Q: What surface of the target does this nanobody cover?

A: A patch of strands and loops on a cupin domain from Pseudonocardia, with both hydrophobic and charged side chains.

Q: The target sequence is: MSDDVRIDGFVRHRGGPDGSGLLLSSANVPEIQNCLGVATVPEGVVAERETVHVTGEVMYVAAGSGELRKRGESLPFRQGDAIFIPAGEWHSLANTGTGDLVSVFSFPHPARPVSESRPAG

The starting binder is: EVQLVESGGGLVQAGGSLRLSCAASGSIVNIYISRWYRQAPGKQRELVASITRGGSTKYVDSVKGRFTISRDNAENTLYLQMNSLKPEDTAVYYCWDFDLGPDFLSYWGQGTQVTVSS

Predicted starting complex, target first:
């Protein structure tokens, strides 16, 4: 699946993400400070649970469109958008577009940070 | 953690059949959609078939009527029955499971080689 190439401390990962959705993390780059991952969300999927992280999160919409949801509000987004999610903010995603929603995300943490989940309201 | 392992690949003559299996190791929480992808040498990975938890299926046109995707939820196993195989079906086949959790996790298998000789 993955094909990591290493040269002079540079690492290129080729292949899909690991079981946590990560492409680069402390699992393959021990000195990393910011992990990077990708999520692929099939058409029509709406998360049943909200999540919250102890760190902030940045994400980029590589394909498709959807909504970032928090109780009482939603923020639509589309391909090319960049999104910041503050630490401590409960949120979920929905694919409201056609086809797969593909997003690239990063945390200022070597892997996924401490997180909690709760039912979506 | 969930790890997916494909099996059932191999060498088969054109017109033959193979059945691919994808077994999950570890705990499966809430798999909502499962897919088979394939990647031929020098080509990009392509979707072959998908199945939802409710049993709804979709296929790429080139395999319709020849391939059947199915899932045994009790055994946590995804299948791809491949009939009337053609040389252009030669590829590494990957299974993919999508978890309906808040992080939208998905899991890839490591792939199984299918080679169809003419």
């Amino acid at each position: 699946m993955s094909d990591d190439v290493r040269i002079d401390g540079f690492v290129r990962h080729r292949g899909g993400p690991d079981g946590s959705g990560l492409l680069l993390s402390s699992a393959n780059v021990p000195e990393i400070q910011n992990c990077l991952g990708v999520a692929t969300v099939p058409e029509g999927v709406v998360a049943e649970r909200e999540t919250v992280h102890v760190t902030g999160e940045v994400m980029y919409v590589a394909a498709g469109s959807g909504e970032l949801r928090k109780r009482g509000e939603s923020l639509p987004f589309r391909q090319g958008d960049a999104i910041f999610i503050p630490a401590g903010e409960w949120h979920s995603l929905a694919n409201t577009g056609t086809g797969d929603l593909v997003s690239v995300f990063s945390f200022p943490h070597p892997a996924r940070p401490v997180s909690e989940s709760r039912p979506a309201g | 953690e969930v790890q997916l392992v494909e099996s059932g690949g191999g060498l088969v003559q054109a017109g033959g059949s193979l059945r691919l299996s994808c077994a999950a190791s570890g705990s499966i929480v809430n798999i909502y959609i499962s897919r088979w992808y394939r990647q031929a040498p020098g080509k990009q990975r392509e979707l072959v078939a998908s199945i939802t938890r409710g049993g709804s299926t979709k296929y790429v046109d080139s395999v319709k009527g020849r391939f059947t995707i199915s899932r045994d939820n009790a055994e946590n196993t995804l299948y791809l029955q491949m009939n009337s195989l053609k040389p252009e079906d030669t590829a590494v086949y990957y299974c993919w499971d999508f978890d309906l959790g808040p992080d939208f996790l998905s899991y890839w298998g490591q792939g199984t080689q299918v080679t169809v000789s003419s």

How are changes judged?

A: Each candidate is built on the current lead, initially the starting binder, and compared with it. All structures and effects on binding are computed predictions, not measurements. Numbering is sequential along each chain, not an antibody scheme.

Q: If Y to D at position 32 and F to N at position 104 go into the binder, is the complex more or less stable?

A: Far less stable, by prediction. In the current lead, Y32 in CDR1 rests on target V45, and F104 in CDR3 sits among target V41, V45, A47 and L93. The candidate has no reliable placement, probably because small polar groups cover this hydrophobic patch poorly.

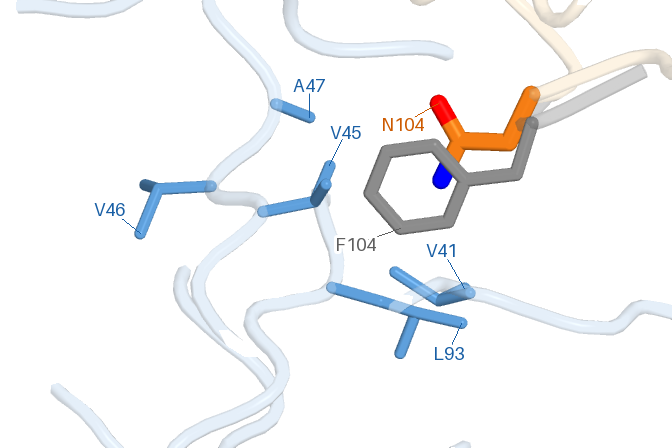
F to N at position 104, with the old side chain gray, the new one orange and target V41, V45, A47 and L93 blue. Dashes in these pictures mark polar contacts in a single prediction; the description keeps to bonds found in a majority of the models.

Q: Is binding diminished with R to L at position 35 and L to Y at position 100?

A: Yes, predicted binding is greatly diminished. Binder R35 forms a salt bridge with target D100, and binder L100 lies against target E48. Leucine cannot make that bridge, but either change could explain why this candidate fails to dock convincingly.

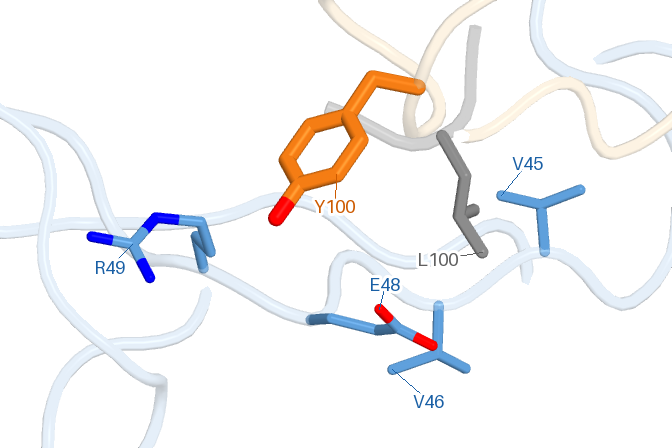
L to Y at position 100, laid onto the earlier pose, near target V45, V46, E48 and R49.

Q: Assume I to L at position 33 and L to F at position 100. Is binding predicted to drop?

A: Yes, sharply. The original residues touch target P42 and E48, respectively, and no dependable pose remains. Both replacements are still hydrophobic, so shape or bulk may be the trouble.

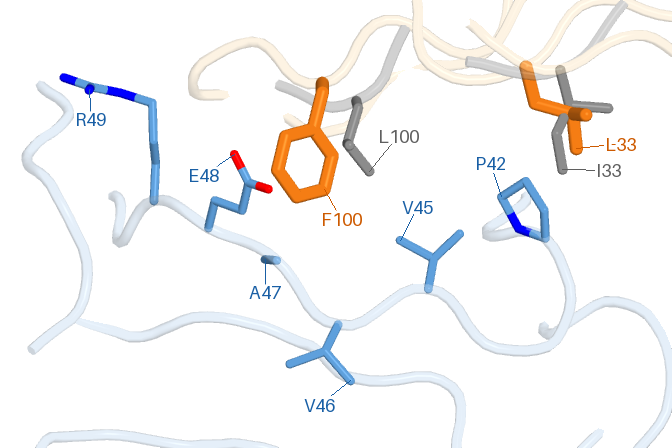
I to L at position 33 and L to F at position 100, near target P42, V45 and E48.

Q: What is the impact of I to L at position 33 with G to D at position 54?

A: Predicted binding strength decreases. L33 keeps the contact with target P42, and position 54 in CDR2 has no consistent partner before or after. The contacts don't explain the loss.

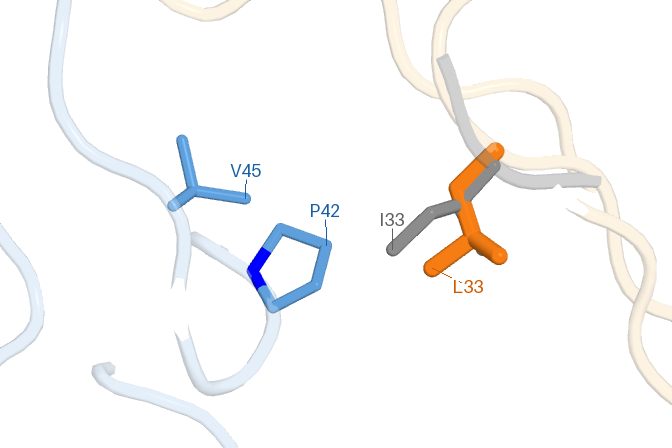
I to L at position 33, beside target P42 and V45.

Q: What is expected of affinity with W to L at position 96 and F to V at position 98?

A: A large predicted decrease. In CDR3, W96 covers target T40 and P42, while F98 covers target V41, P42 and V45. With both rings gone, the binder's placement is uncertain, perhaps because smaller side chains cannot span this surface.

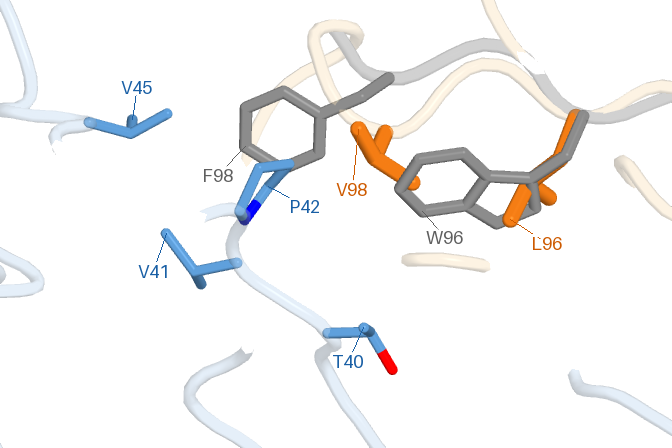
W to L at position 96 and F to V at position 98, laid onto the earlier pose, with target T40, V41, P42 and V45.

Q: With only W to N at position 96, is the complex more or less stable?

A: Much less stable in the model, with no trustworthy pose. This isolates W96, whose broad ring probably gives target T40 and P42 a packing surface that small, polar asparagine cannot.

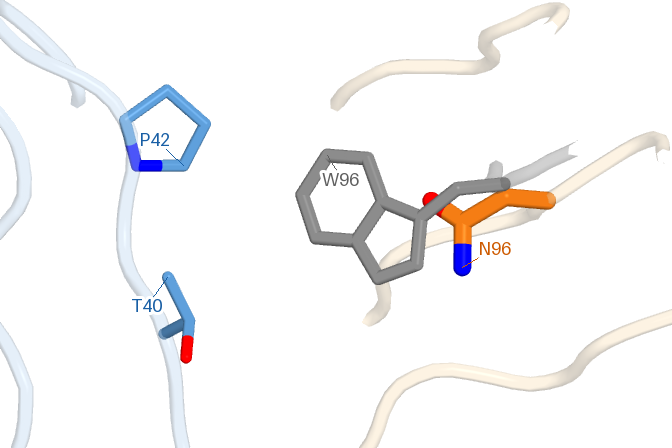
W to N at position 96, beside target T40 and P42.

Q: Does L to T at position 105 diminish binding?

A: Yes, modelled binding is diminished. L105 in CDR3 leans on target S20, whereas the shorter threonine finds no lasting contact. Binder D103 trades its packing and salt bridge with target R112 for a hydrogen bond to target T51, and binder Y107 leaves target G19. A new contact between binder W108 and target P17 apparently doesn't compensate.

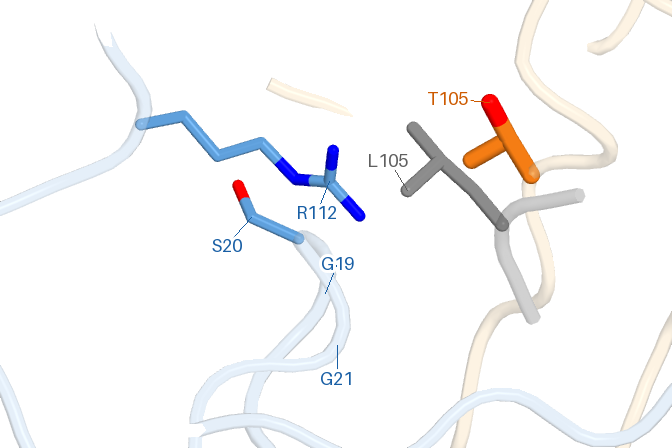
L to T at position 105, near target G19, S20 and R112.

Q: Suppose F to L at position 98. Is binding predicted to drop?

A: Yes, steeply. The ring's packing against target V41, P42 and V45 gives way to an unresolved placement. Leucine is hydrophobic too, which suggests that ring size or flatness matters here.

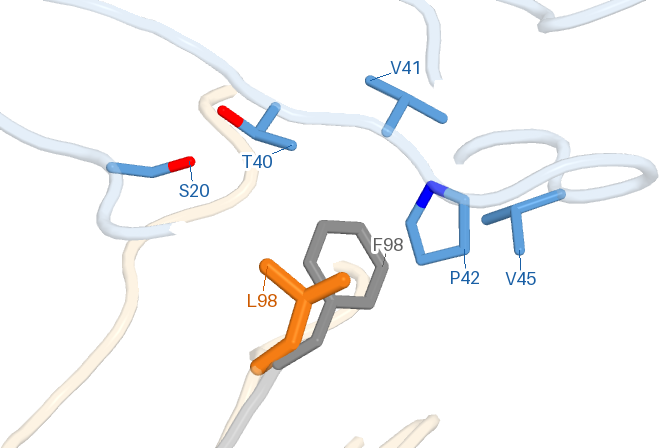
F to L at position 98, with target V41, P42 and V45.

Q: How do R to G at position 35 and S to T at position 106 affect binding strength?

A: It is predicted to fall greatly, with no clear pose. Glycine removes the charge that pairs with target D100, while S106 in CDR3 only grazes target D18 and G19. The lost bridge seems the likelier cause, though it isn't isolated.

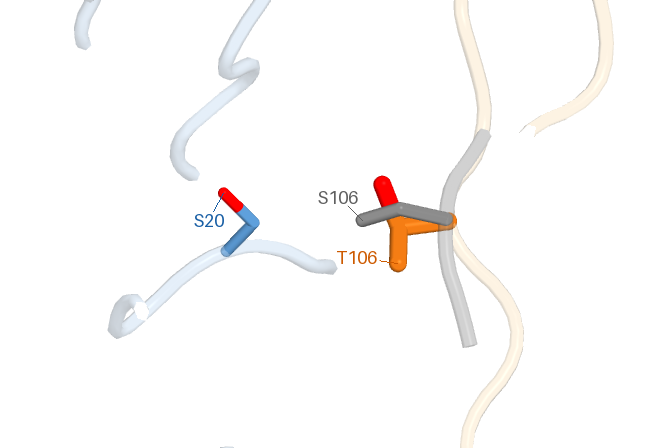
S to T at position 106, near target S20.

Q: What happens to expected affinity with I to V at position 33 and S to T at position 56?

A: It increases, and this candidate becomes the current lead. The smaller V33 still meets target P42, and neither residue at position 56 in CDR2 holds a contact. That leaves the gain unexplained, and both changes carry forward without individual credit.

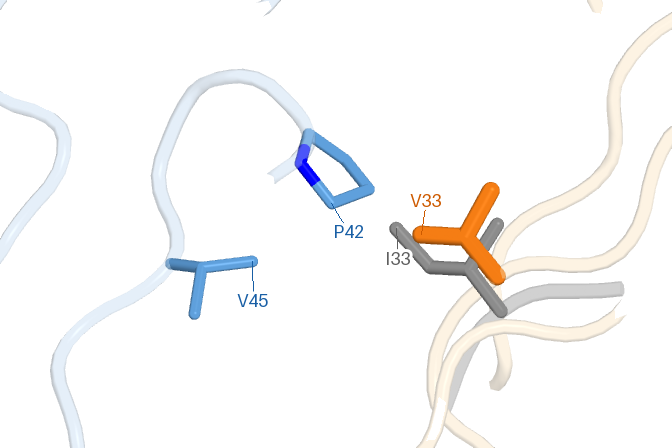
I to V at position 33, beside target P42 and V45.

Q: If Y to Q at position 32 goes in, is the complex more or less stable?

A: Less stable, as computed. Glutamine loses tyrosine's hold on target V45, plausibly for lack of a broad nonpolar face. Binder L105 also leaves target S20, while binder W108 picks up target P17.

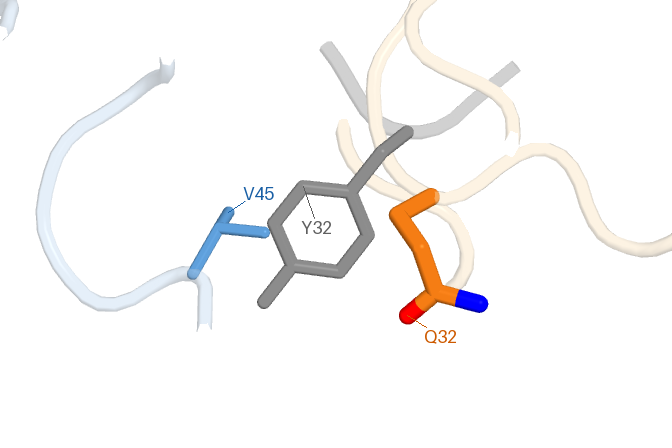
Y to Q at position 32, beside target V45.

Q: Is binding diminished with N to R at position 30 and P to L at position 102?

A: Yes, by prediction. In CDR1, N30's hydrogen bond to target E48 becomes a salt bridge. In CDR3, P102 lies against target R49 and S117, but leucine merely brushes R49. The pose shifts: binder D103 loses target R112 and binder F104 loses target V41, although binder W108 gains target P17. Proline may brace the loop, but the two effects aren't separated.

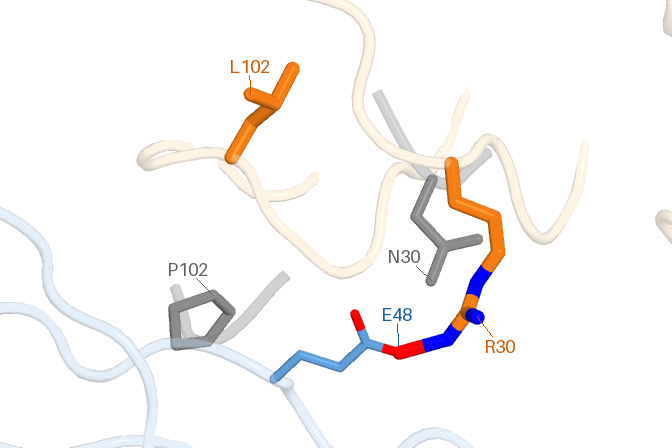
N to R at position 30 and P to L at position 102, with the old binder laid onto the new pose, and target E48.

Q: Assume R to K at position 35 and P to Y at position 102. Is binding predicted to drop?

A: Yes, by a lot, and no credible pose emerges. Lysine keeps the charge but may reach target D100 less well, and tyrosine may not fit where proline meets target R49 and S117. Either could be responsible.

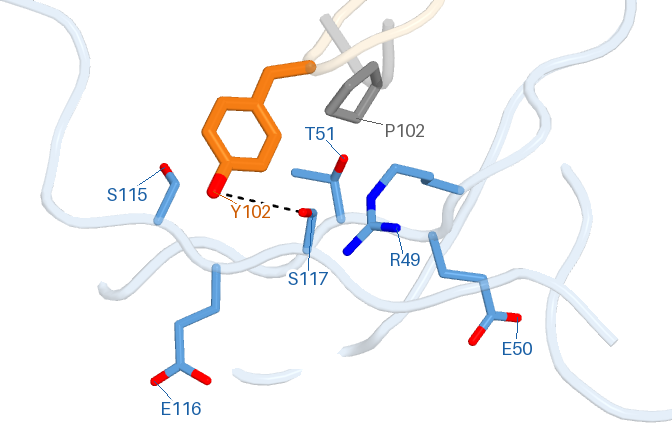
P to Y at position 102, near target R49, T51 and S117.

Q: What is the impact of K to R at position 58 with F to I at position 98?

A: Computed binding strength decreases greatly, and the binder cannot be placed reliably. K58 in CDR2 only skims target E43. Given the earlier leucine result, losing the F98 ring over target V41, P42 and V45 is the stronger suspect.

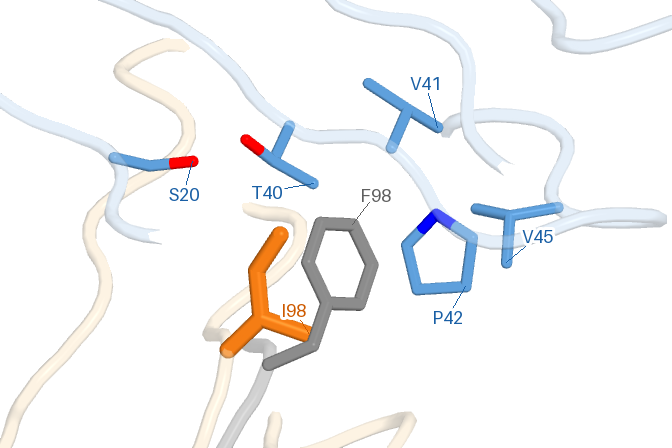
F to I at position 98, with target V41, P42 and V45.

Q: What is the expected effect on affinity of F to Y at position 104?

A: A predicted increase, making this the current lead. Tyrosine stays against target V41, A47 and L93, gives up target V45, and adds a hydrogen bond to the L93 backbone. The gain probably comes from keeping the ring while placing a hydroxyl beside a polar partner.

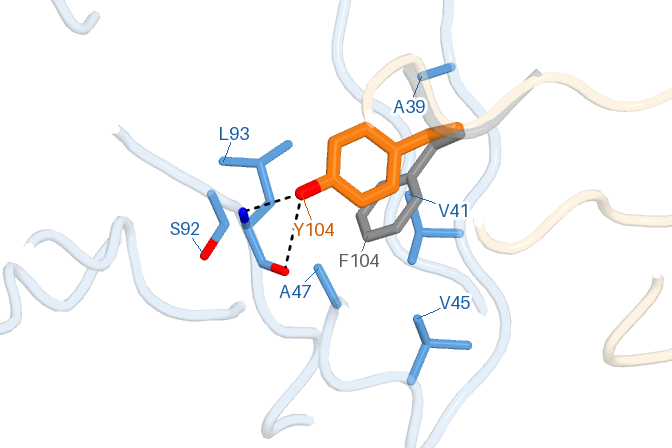
F to Y at position 104, among target V41, V45, A47 and L93.

Q: With Y to G at position 32, is the complex more or less stable?

A: It is predicted to be less stable. Glycine has no side chain to cover target V45. Binder L100 now reaches that valine, but apparently cannot stand in for the tyrosine.

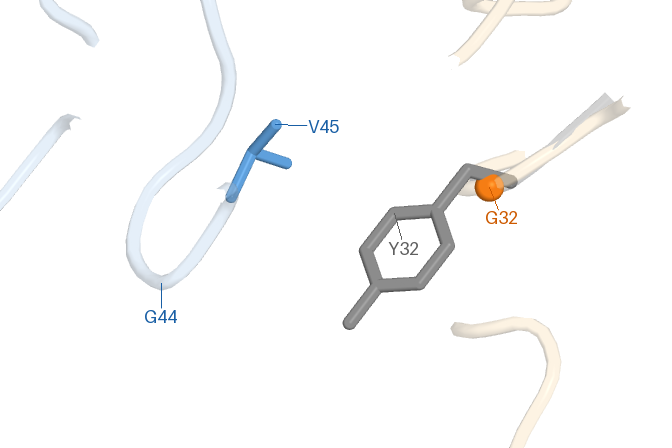
Y to G at position 32, near target G44 and V45.

Q: Which design comes out best overall?

A: The one with I to V at position 33, S to T at position 56 and F to Y at position 104. It is predicted to bind better than the start, with moderate confidence in its interface.

Its sequence is: EVQLVESGGGLVQAGGSLRLSCAASGSIVNIYVSRWYRQAPGKQRELVASITRGGTTKYVDSVKGRFTISRDNAENTLYLQMNSLKPEDTAVYYCWDFDLGPDYLSYWGQGTQVTVSS

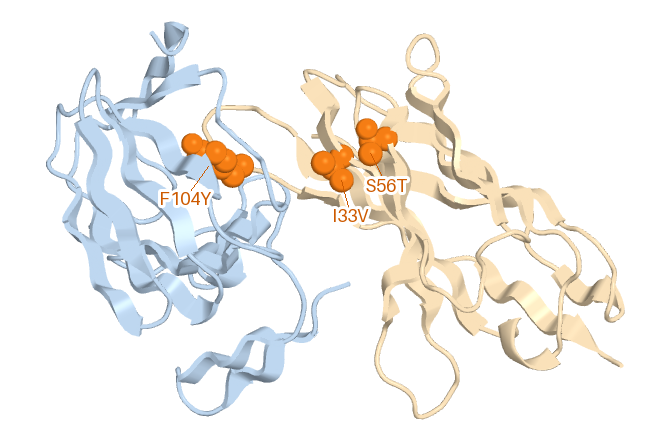
The final complex, with the target pale blue, the binder pale orange and the changed side chains as orange spheres.

Q: So what does this target want from a binder?

A: The predictions favor aromatic cover over target T40, V41, P42, V45, A47 and L93. On the binder, that means tryptophan at 96, phenylalanine at 98, tyrosine at 32, and tyrosine at 104 with its hydrogen bond to the target backbone.

Around that core, they favor binder L105 against target S20 and salt bridges from binder R35 to target D100 and from binder D103 to target R112. Valine at 33, leucine at 100 and proline at 102 also suit the binder, although these, like R35, are varied only in pairs, and D103 is never varied.

They argue against replacing the rings with smaller side chains, even hydrophobic ones, against threonine at 105 and, less certainly, against extra bulk at 100 or 102.